Notebook: a designed minibinder on a Holliday junction resolvase

The surface covered here is a patch of a bacterial Holliday junction resolvase, an enzyme that cuts four-way DNA junctions. Acidic side chains line one part of the patch, oily side chains and prolines fill another, and a lysine sits close to a glutamate at one edge. The binder is a 72-residue minibinder that meets the patch mostly with its first helix. Every structure and every binding outcome below is a computed prediction, and nothing has been measured in a laboratory.

Target sequence: MRESIFHGEWMKSWRHHYPGCHIVKVPDMPKTAGARFLPPKPYDIYAVWNGRFYAMELKLRTDLGGFPFKEATEWQINNLKEAKENGACAYFVMNYRVSAISERQRKKVGFDKKRLNWAFFIDVEDLTEVDSSLDAKSVPFKFMLESPLFKSIEKEGEFWDIPAFTAYGGKE
Starting binder sequence: SSRKILVLGYIAIYLYYDRGDEKKALELLREIAKIAKDKDDVEVLEKLLKRVDPDSELGKAIREIIESVLSQ

Modelled complex:
Amino acid sequence: MRESIFHGEWMKSWRHHYPGCHIVKVPDMPKTAGARFLPPKPYDIYAVWNGRFYAMELKLRTDLGGFPFKEATEWQINNLKEAKENGACAYFVMNYRVSAISERQRKKVGFDKKRLNWAFFIDVEDLTEVDSSLDAKSVPFKFMLESPLFKSIEKEGEFWDIPAFTAYGGKE
Amino acid sequence: SSRKILVLGYIAIYLYYDRGDEKKALELLREIAKIAKDKDDVEVLEKLLKRVDPDSELGKAIREIIESVLSQ
Repeated sequence: MRESIFHGEWMKSWRHHYPGCHIVKVPDMPKTAGARFLPPKPYDIYAVWNGRFYAMELKLRTDLGGFPFKEATEWQINNLKEAKENGACAYFVMNYRVSAISERQRKKVGFDKKRLNWAFFIDVEDLTEVDSSLDAKSVPFKFMLESPLFKSIEKEGEFWDIPAFTAYGGKE
Repeated sequence: SSRKILVLGYIAIYLYYDRGDEKKALELLREIAKIAKDKDDVEVLEKLLKRVDPDSELGKAIREIIESVLSQ
């Protein structure tokens, strides 16, 4: 399963729910001999809708392992924080796409579903505070599931529930 | 600020109930106590209190912070 599939779904879902939104997948810089010194893209996707800028870094997980903090690189964090300092909603968006969850794992985390296709999201500053304060190498899935710091959305048919995503982004 | 109190509080709740790490959870509450100052902070602390057993050591610590801020 490739992260680019999630990127495509995310783009399509925004356009479906918000026709006329401005949404852009940020291209990677070419890896030529000269271009290898250019910085990575700042984040994966940005969107503008209803007067609000969204800067979003997308991640894909295919198991119920915790989200490793190292997957949120310092470059990504700094760029998302910079966007937020200038008024953006700046998120990590983590698709947990797990086709089979064992009974042992379900009991361990208190989760009754045999499969999962959710997108969790968190503000970049909240994630960095969790990293500094949790004293762990990853965000445990149970913390993501239970904590109000991580919000989640599901697909409605073939589209992610972008209206729920944008409604949460302005609150709590 | 109030946001930092909220984040630290949710981590403390997780540590206390899911990890059984009372010592670390209470250490985070002591950090919260150092930064809690005003009515907005009290509102956040009361939200956190709703998610814990009020008679637990964690609940008692949260209430003590609220009382301390309100007595200033």

On the target, the acidic group is Asp123, Glu125, Asp126 and Glu129. The oily group is Val130, Leu134, Pro140, Phe143, Pro148 and Leu149, with Ser133 among them. Lys142 and Glu146 are the charged pair at the edge.

In the starting model, binder Arg3 forms a salt bridge with target Asp126, and binder Lys4 and Val7 rest against Glu129. Binder Tyr10, Ile11 and Tyr14 cover much of the oily group. Binder Asp18 pairs with Lys142 but lies near the like-charged Glu146. From the third helix, only binder Arg51 reaches over, touching Pro148. Each round below is compared with the parent sequence, meaning the best design so far.

1. The first round applies two substitutions to the starting design, L6R on helix 1 and L29A on helix 2. The pair is predicted to bind much better, and it becomes the parent sequence. Leu6 had no steady contact with the target; Arg6 forms a salt bridge with target Asp126 and lies against Leu149. Position 29 touches nothing before or after. Binder Arg3 also gains a salt bridge with Asp123, though it now sits near the like-charged Lys84, and Tyr14 loses Leu134. A likely reason for the gain is the added positive charge facing acidic residues, but the two substitutions were not separated.

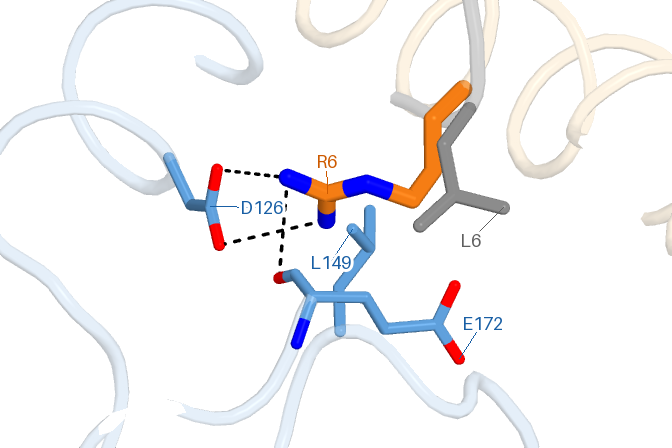
L6R on the binder, old side chain gray and new one orange, with target residues Asp126, Leu149 and Glu172 in blue. Only one of the repeated predictions is pictured each time, with dashes for its possible hydrogen bonds; the text goes by what most predictions agree on, which may be fewer bonds.

2. Four substitutions come together: K4H, Y14I and D18T on helix 1, and K47R on helix 3. Predicted binding is greatly reduced, so the parent sequence stays. In the parent, Lys4 forms a salt bridge with target Glu129, Tyr14 covers Pro140 and Phe143, and Asp18 pairs with Lys142; position 47 touches nothing. With the changes, the model cannot place the binder reliably, so no new contacts can be read. Loss of the aromatic ring at 14 and the negative charge at 18 may contribute, but the blame cannot be divided.

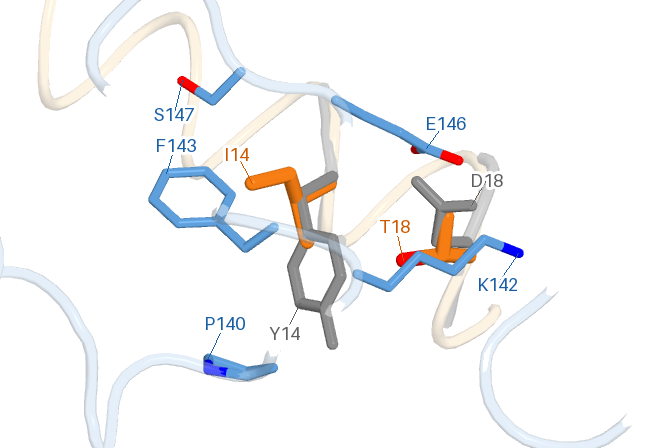
Y14I and D18T laid onto the earlier design's pose, with target residues Pro140, Lys142, Phe143, Glu146 and Ser147.

3. R3Y and D18Y place a tyrosine at each of two charged positions on helix 1. This double change is predicted to bind much worse and is not carried forward. Arg3 had salt bridges with target Asp123, Glu125 and Asp126; Tyr3 keeps only a contact with Glu125. Tyr18 still touches Lys142 and gains a hydrogen bond to Glu146, but the salt bridge with Lys142 is gone. The probable cost is lost charge pairing, which the new tyrosine contacts do not appear to repay.

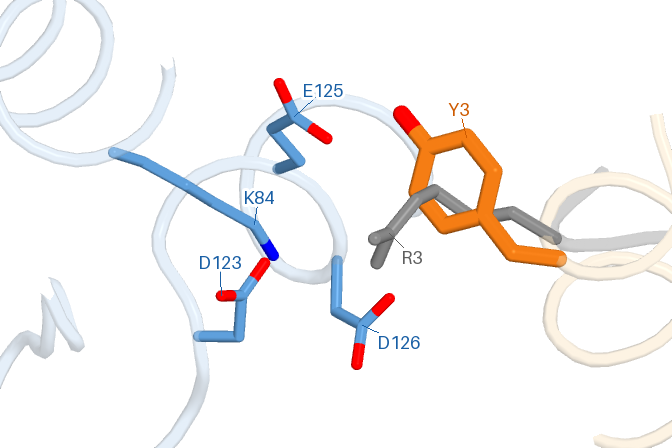
R3Y on the binder, with target residues Lys84, Asp123, Glu125 and Asp126.

4. This round rewrites four neighbors on helix 1 with R3K, R6I, V7K and Y10I. The set is expected to reduce affinity by a large margin, and the parent sequence remains in place. Before the change, Arg3 and Arg6 pair with target acids, Val7 touches Glu129, Val130 and Leu149, and Tyr10 covers Phe143, Pro148 and Leu149. Afterward the binder has no dependable position in the model. Ile6 cannot pair with Asp126, which may be part of the problem, although any of the four could matter.

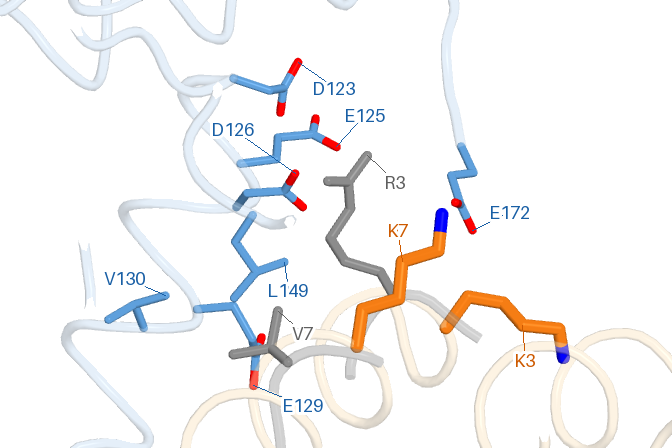
V7K and R3K laid onto the earlier design's pose, with target residues Asp123, Glu125, Asp126, Glu129, Val130, Leu149 and Glu172.

5. Four more helix 1 substitutions are tried at once: L8K, Y10H, I11V and L15Y. Together they are predicted to stabilize the complex, and the result becomes the new parent sequence. Leu8 made only a faint contact with target Ser133, whereas Lys8 forms a salt bridge with Glu129 and a hydrogen bond to Ser133. Tyr15, where leucine had no steady contact, touches Leu134, and its side chain hydrogen-bonds to the backbone of Asp135. Val11 keeps the contacts of Ile11, while His10 keeps Pro148 and Leu149 but gives up Phe143. Lys4 loses its salt bridge with Glu129, and Arg6 its contact with Leu149. The new polar contacts at 8 and 15 plausibly outweigh these losses, though no single change can claim the gain.

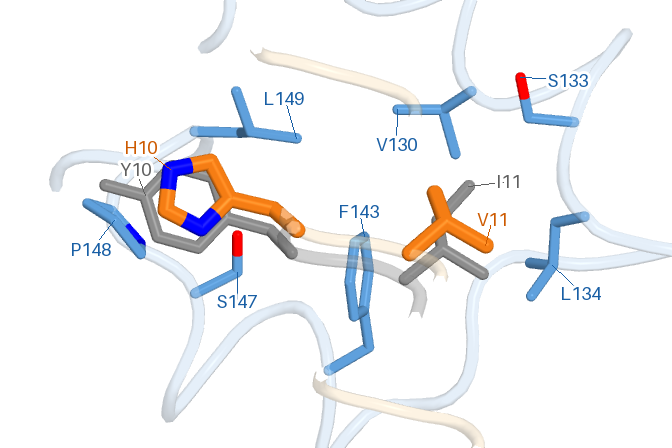
I11V and Y10H on the binder, with target residues Val130, Ser133, Leu134, Phe143, Ser147, Pro148 and Leu149.

6. K4A, H10F and D18R on helix 1 are combined with R51L on helix 3. As a group they are predicted to bind worse, and the parent sequence is kept. Ala4 still touches target Glu129, and Phe10 holds the same Pro148 and Leu149 as His10. Arg18 trades partners, pairing with Glu146 but now lying near the like-charged Lys142. Leu51 loses Pro148. The charge reversal at 18 and the missing contact at 51 are both reasonable suspects, and the round does not separate them.

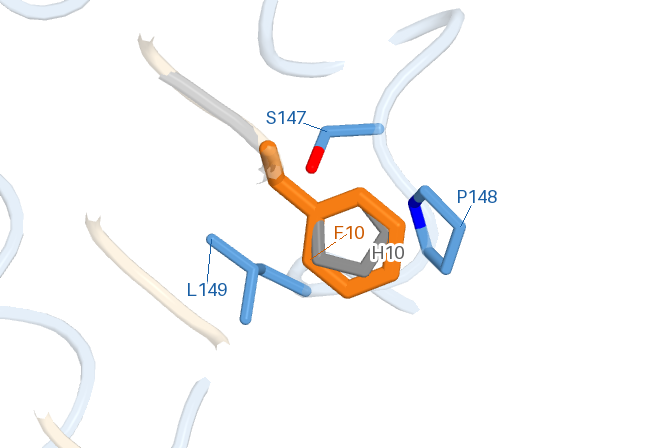
H10F on the binder, with target residues Ser147, Pro148 and Leu149.

7. K4N, R6Y, K8N and Y14M replace three basic residues and one aromatic residue along helix 1. Predicted binding is reduced sharply; the parent sequence does not change. In that parent, Lys4 lies against target Glu129, Arg6 pairs with Asp126, Lys8 pairs with Glu129, and Tyr14 covers Leu134, Pro140 and Phe143. The model of the variant offers no trustworthy placement. Removing three positive charges opposite an acidic surface is a likely contributor, with the share of each change unknown.

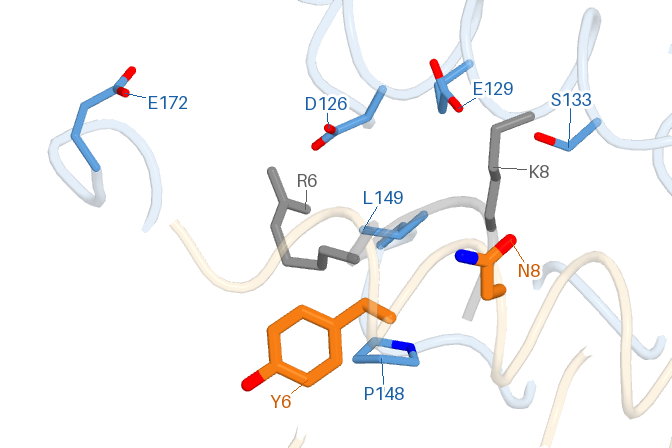
K8N and R6Y on the binder, with target residues Asp126, Glu129, Ser133, Pro148, Leu149 and Glu172.

8. Helix 1 now receives R3D, R6Q, V11S and D18V. The combination is predicted to destabilize the complex severely, so it is set aside. Arg3 and Arg6 had paired with the target's acids, Val11 had covered Ser133, Leu134 and Phe143, and Asp18 had paired with Lys142. No reliable pose survives the changes. Asp3 would put negative charge beside Asp123, Glu125 and Asp126, where repulsion is expected, but the other three substitutions may also do harm.

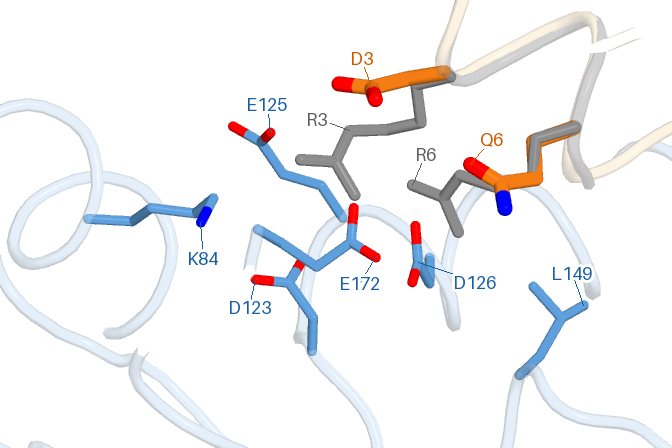
R3D and R6Q laid onto the earlier design's pose, with target residues Lys84, Asp123, Glu125, Asp126, Leu149 and Glu172.

9. Y14F on helix 1 is paired with E46R on helix 3. Predicted binding is essentially unchanged, and the parent sequence stays. Phe14 keeps target Pro140 and Phe143 but loses Leu134, while position 46 has no steady contact in either form. The ring that remains at 14 probably preserves most of what tyrosine supplied, which suggests that its hydroxyl is not essential.

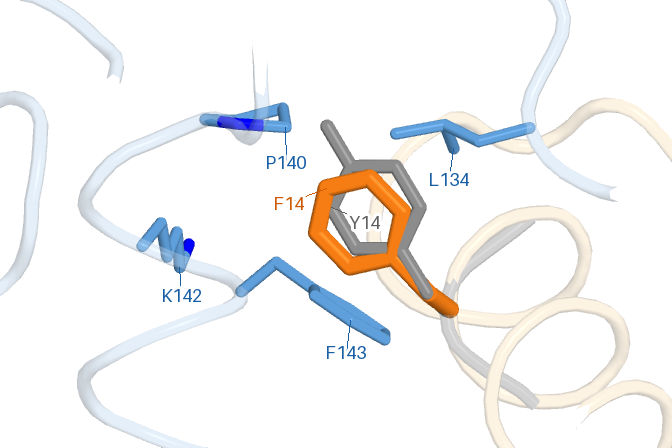
Y14F on the binder, with target residues Leu134, Pro140, Lys142 and Phe143.

10. Two conservative helix 1 substitutions are made, V7I and D18E. Despite their modest size, they are predicted to bind much worse, and neither is carried forward. Ile7 touches the same target residues as Val7, namely Asp126, Glu129, Val130 and Leu149. Glu18 keeps the salt bridge with Lys142 and the nearness to Glu146. The one listed loss is the hydrogen bond between binder Lys8 and Ser133. These contacts do not explain so large a drop.

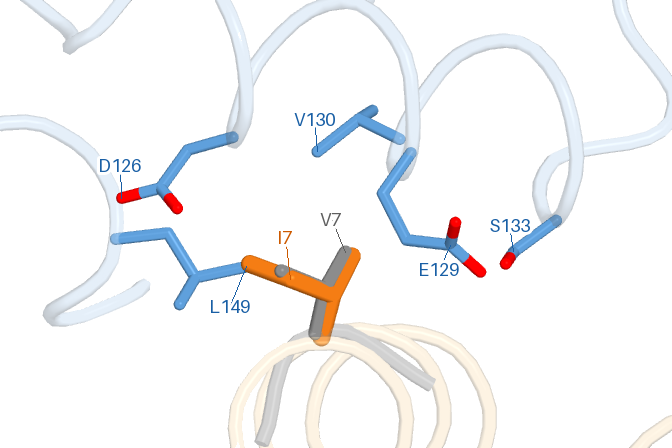
V7I on the binder, with target residues Asp126, Glu129, Val130, Ser133 and Leu149.

11. Y14F returns, this time with K50N on helix 3. The predicted affinity holds level, leaving the parent sequence as it was. Phe14 again rests on target Pro140 and Phe143 without Leu134, and position 50 makes no steady contact before or after. As before, keeping an aromatic ring at 14 seems to be enough.

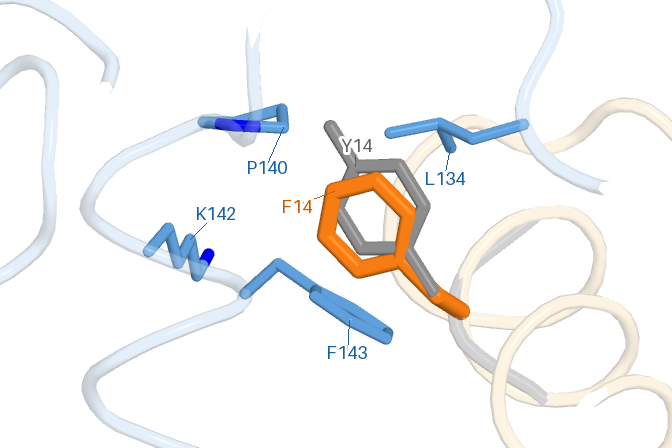
Y14F on the binder, with target residues Leu134, Pro140, Lys142 and Phe143.

12. R3K, K4R, R6I and K8I change four basic positions on helix 1. Affinity is expected to fall steeply, and the parent sequence is retained. Arg3, Arg6 and Lys8 all had salt bridges with target acids, and Lys4 lay against Glu129. The variant has no well-defined pose. Two of the changes keep their positive charge, while Ile6 and Ile8 give theirs up, so lost pairing with Asp126 and Glu129 is a fair guess at part of the cause.

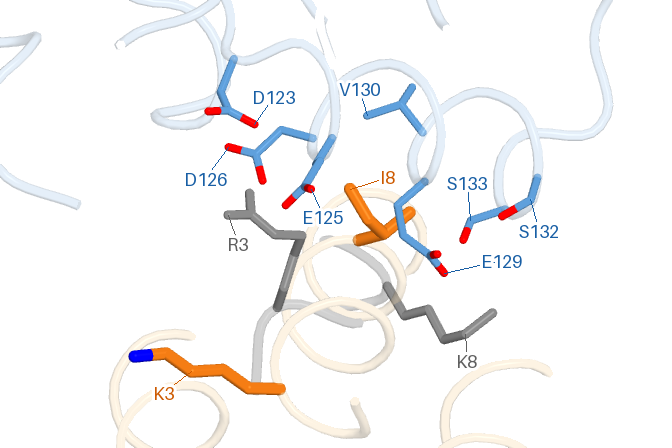
R3K and K8I laid onto the earlier design's pose, with target residues Asp123, Glu125, Asp126, Glu129, Val130, Ser132 and Ser133.

13. R6A on helix 1 is tested with L28I on helix 2. The pair is predicted to bind worse, and the parent sequence stands. Ala6 has no steady contact and so loses the salt bridge with target Asp126, while Ile28 makes the same faint contact with Ser133 as Leu28. Arg3 also loses its packing against Glu125, and Lys8 its hydrogen bond to Ser133. Binder His10 gains Phe143, and the Arg51 side chain gains a hydrogen bond to the backbone of Glu146. The missing charge at 6 is the likeliest reason, though L28I was not tested apart from it.

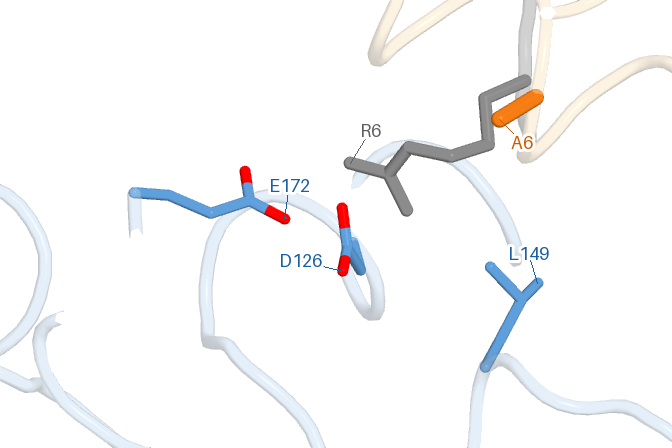
R6A on the binder, with target residues Asp126, Leu149 and Glu172.

14. K4Y, V7W and Y14L on helix 1 join L28Y on helix 2. This set is predicted to weaken binding greatly, so the parent sequence is unchanged. Val7 had fitted against target Asp126, Glu129, Val130 and Leu149, and Tyr14 against Leu134, Pro140 and Phe143. The variant yields no dependable placement. Tryptophan is far bulkier than valine and may not fit at 7, but the other substitutions could be equally at fault.

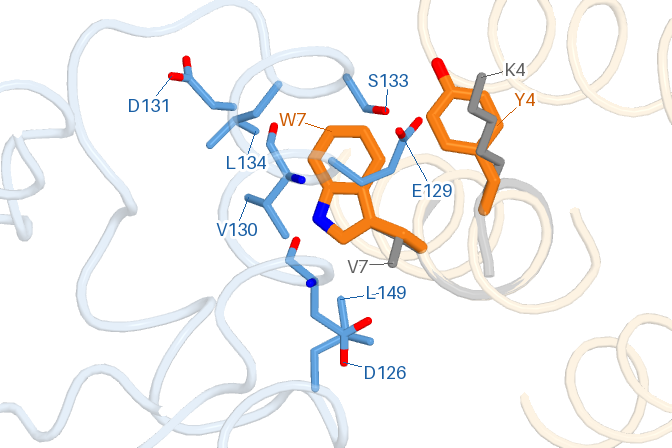
V7W and K4Y laid onto the earlier design's pose, with target residues Asp126, Glu129, Val130, Asp131, Ser133, Leu134 and Leu149.

15. S2A, near the start of helix 1, accompanies Y14F. No meaningful change in affinity is predicted, and the parent sequence carries on. Position 2 touches nothing in either form. Phe14 keeps target Pro140 and Phe143, loses Leu134, and leaves the outcome level once more, as expected if the ring matters more than the hydroxyl.

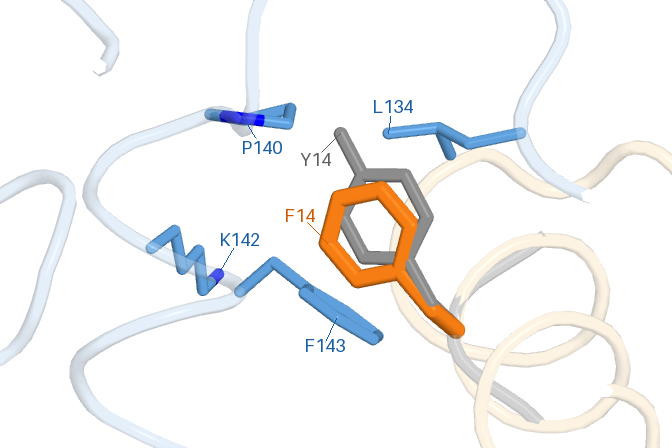
Y14F on the binder, with target residues Leu134, Pro140, Lys142 and Phe143.

16. Y14F is combined with R51Y on helix 3. Predicted binding stays about where it was, and the parent sequence is not replaced. Tyr51 rests on target Pro148 just as Arg51 did, and Phe14 behaves as in the earlier rounds. Retaining the Pro148 contact may be why the loss of charge at 51 goes unpunished.

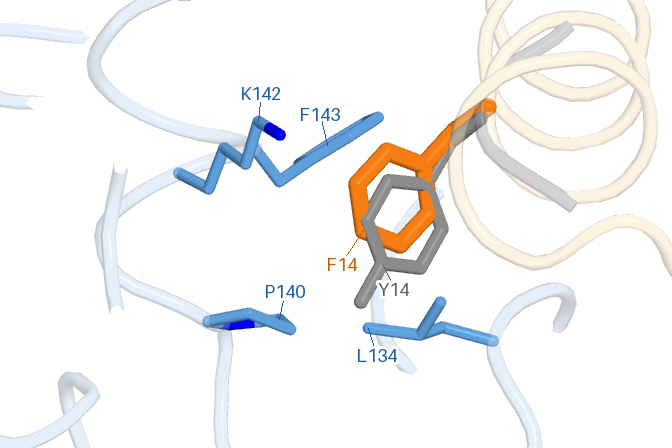
Y14F on the binder, with target residues Leu134, Pro140, Lys142 and Phe143.

The best design overall is the parent sequence set in round 5. It carries L6R, L8K, Y10H, I11V, L15Y and L29A, and is predicted to bind far better than the starting design.

Final binder sequence: SSRKIRVKGHVAIYYYYDRGDEKKALELAREIAKIAKDKDDVEVLEKLLKRVDPDSELGKAIREIIESVLSQ

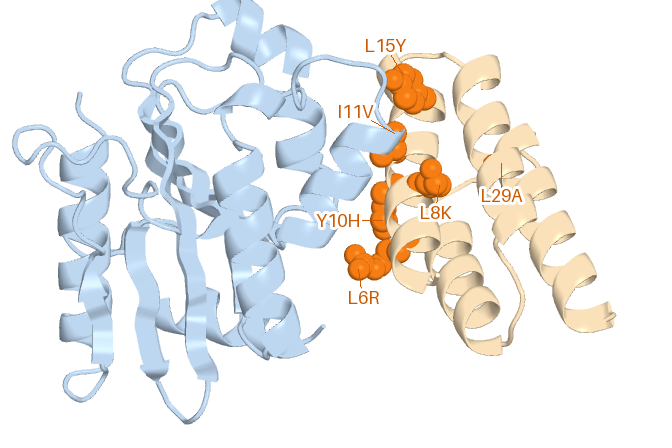
The whole final complex, target pale blue and binder pale orange, with the side chains that differ from the start shown as orange spheres.

Taken together, the predictions favor a first helix that is basic where it faces target Asp123, Glu125, Asp126 and Glu129. Arginine at 3 and 6 and lysine at 8 supply the salt bridges, and lysine at 4 lies against Glu129. Every replacement tried at these four positions after they took their final form fell in a losing round, although always alongside other changes. Even R3K and K4R were in such a round, so positive charge alone may not be sufficient.

Further along the helix, the predictions favor side chains that cover the oily surface. Valine suits 7 and 11, an aromatic ring suits 14, and tyrosine at 15 adds a hydrogen bond to the backbone of Asp135. Phenylalanine at 14 held level in four pairings, whereas isoleucine, methionine and leucine there appeared only in failing sets. Histidine at 10 belongs to the best design, but its own effect is unknown.

Aspartate at 18 pairs with Lys142, and all five replacements, glutamate included, sat in losing combinations. Position 51 seems to need contact with Pro148 more than charge. The changes to avoid are acidic or uncharged residues facing the acidic patch, the loss of the ring at 14, and casual changes at 7 or 18, where even conservative substitutions, made together, were predicted to cost a great deal.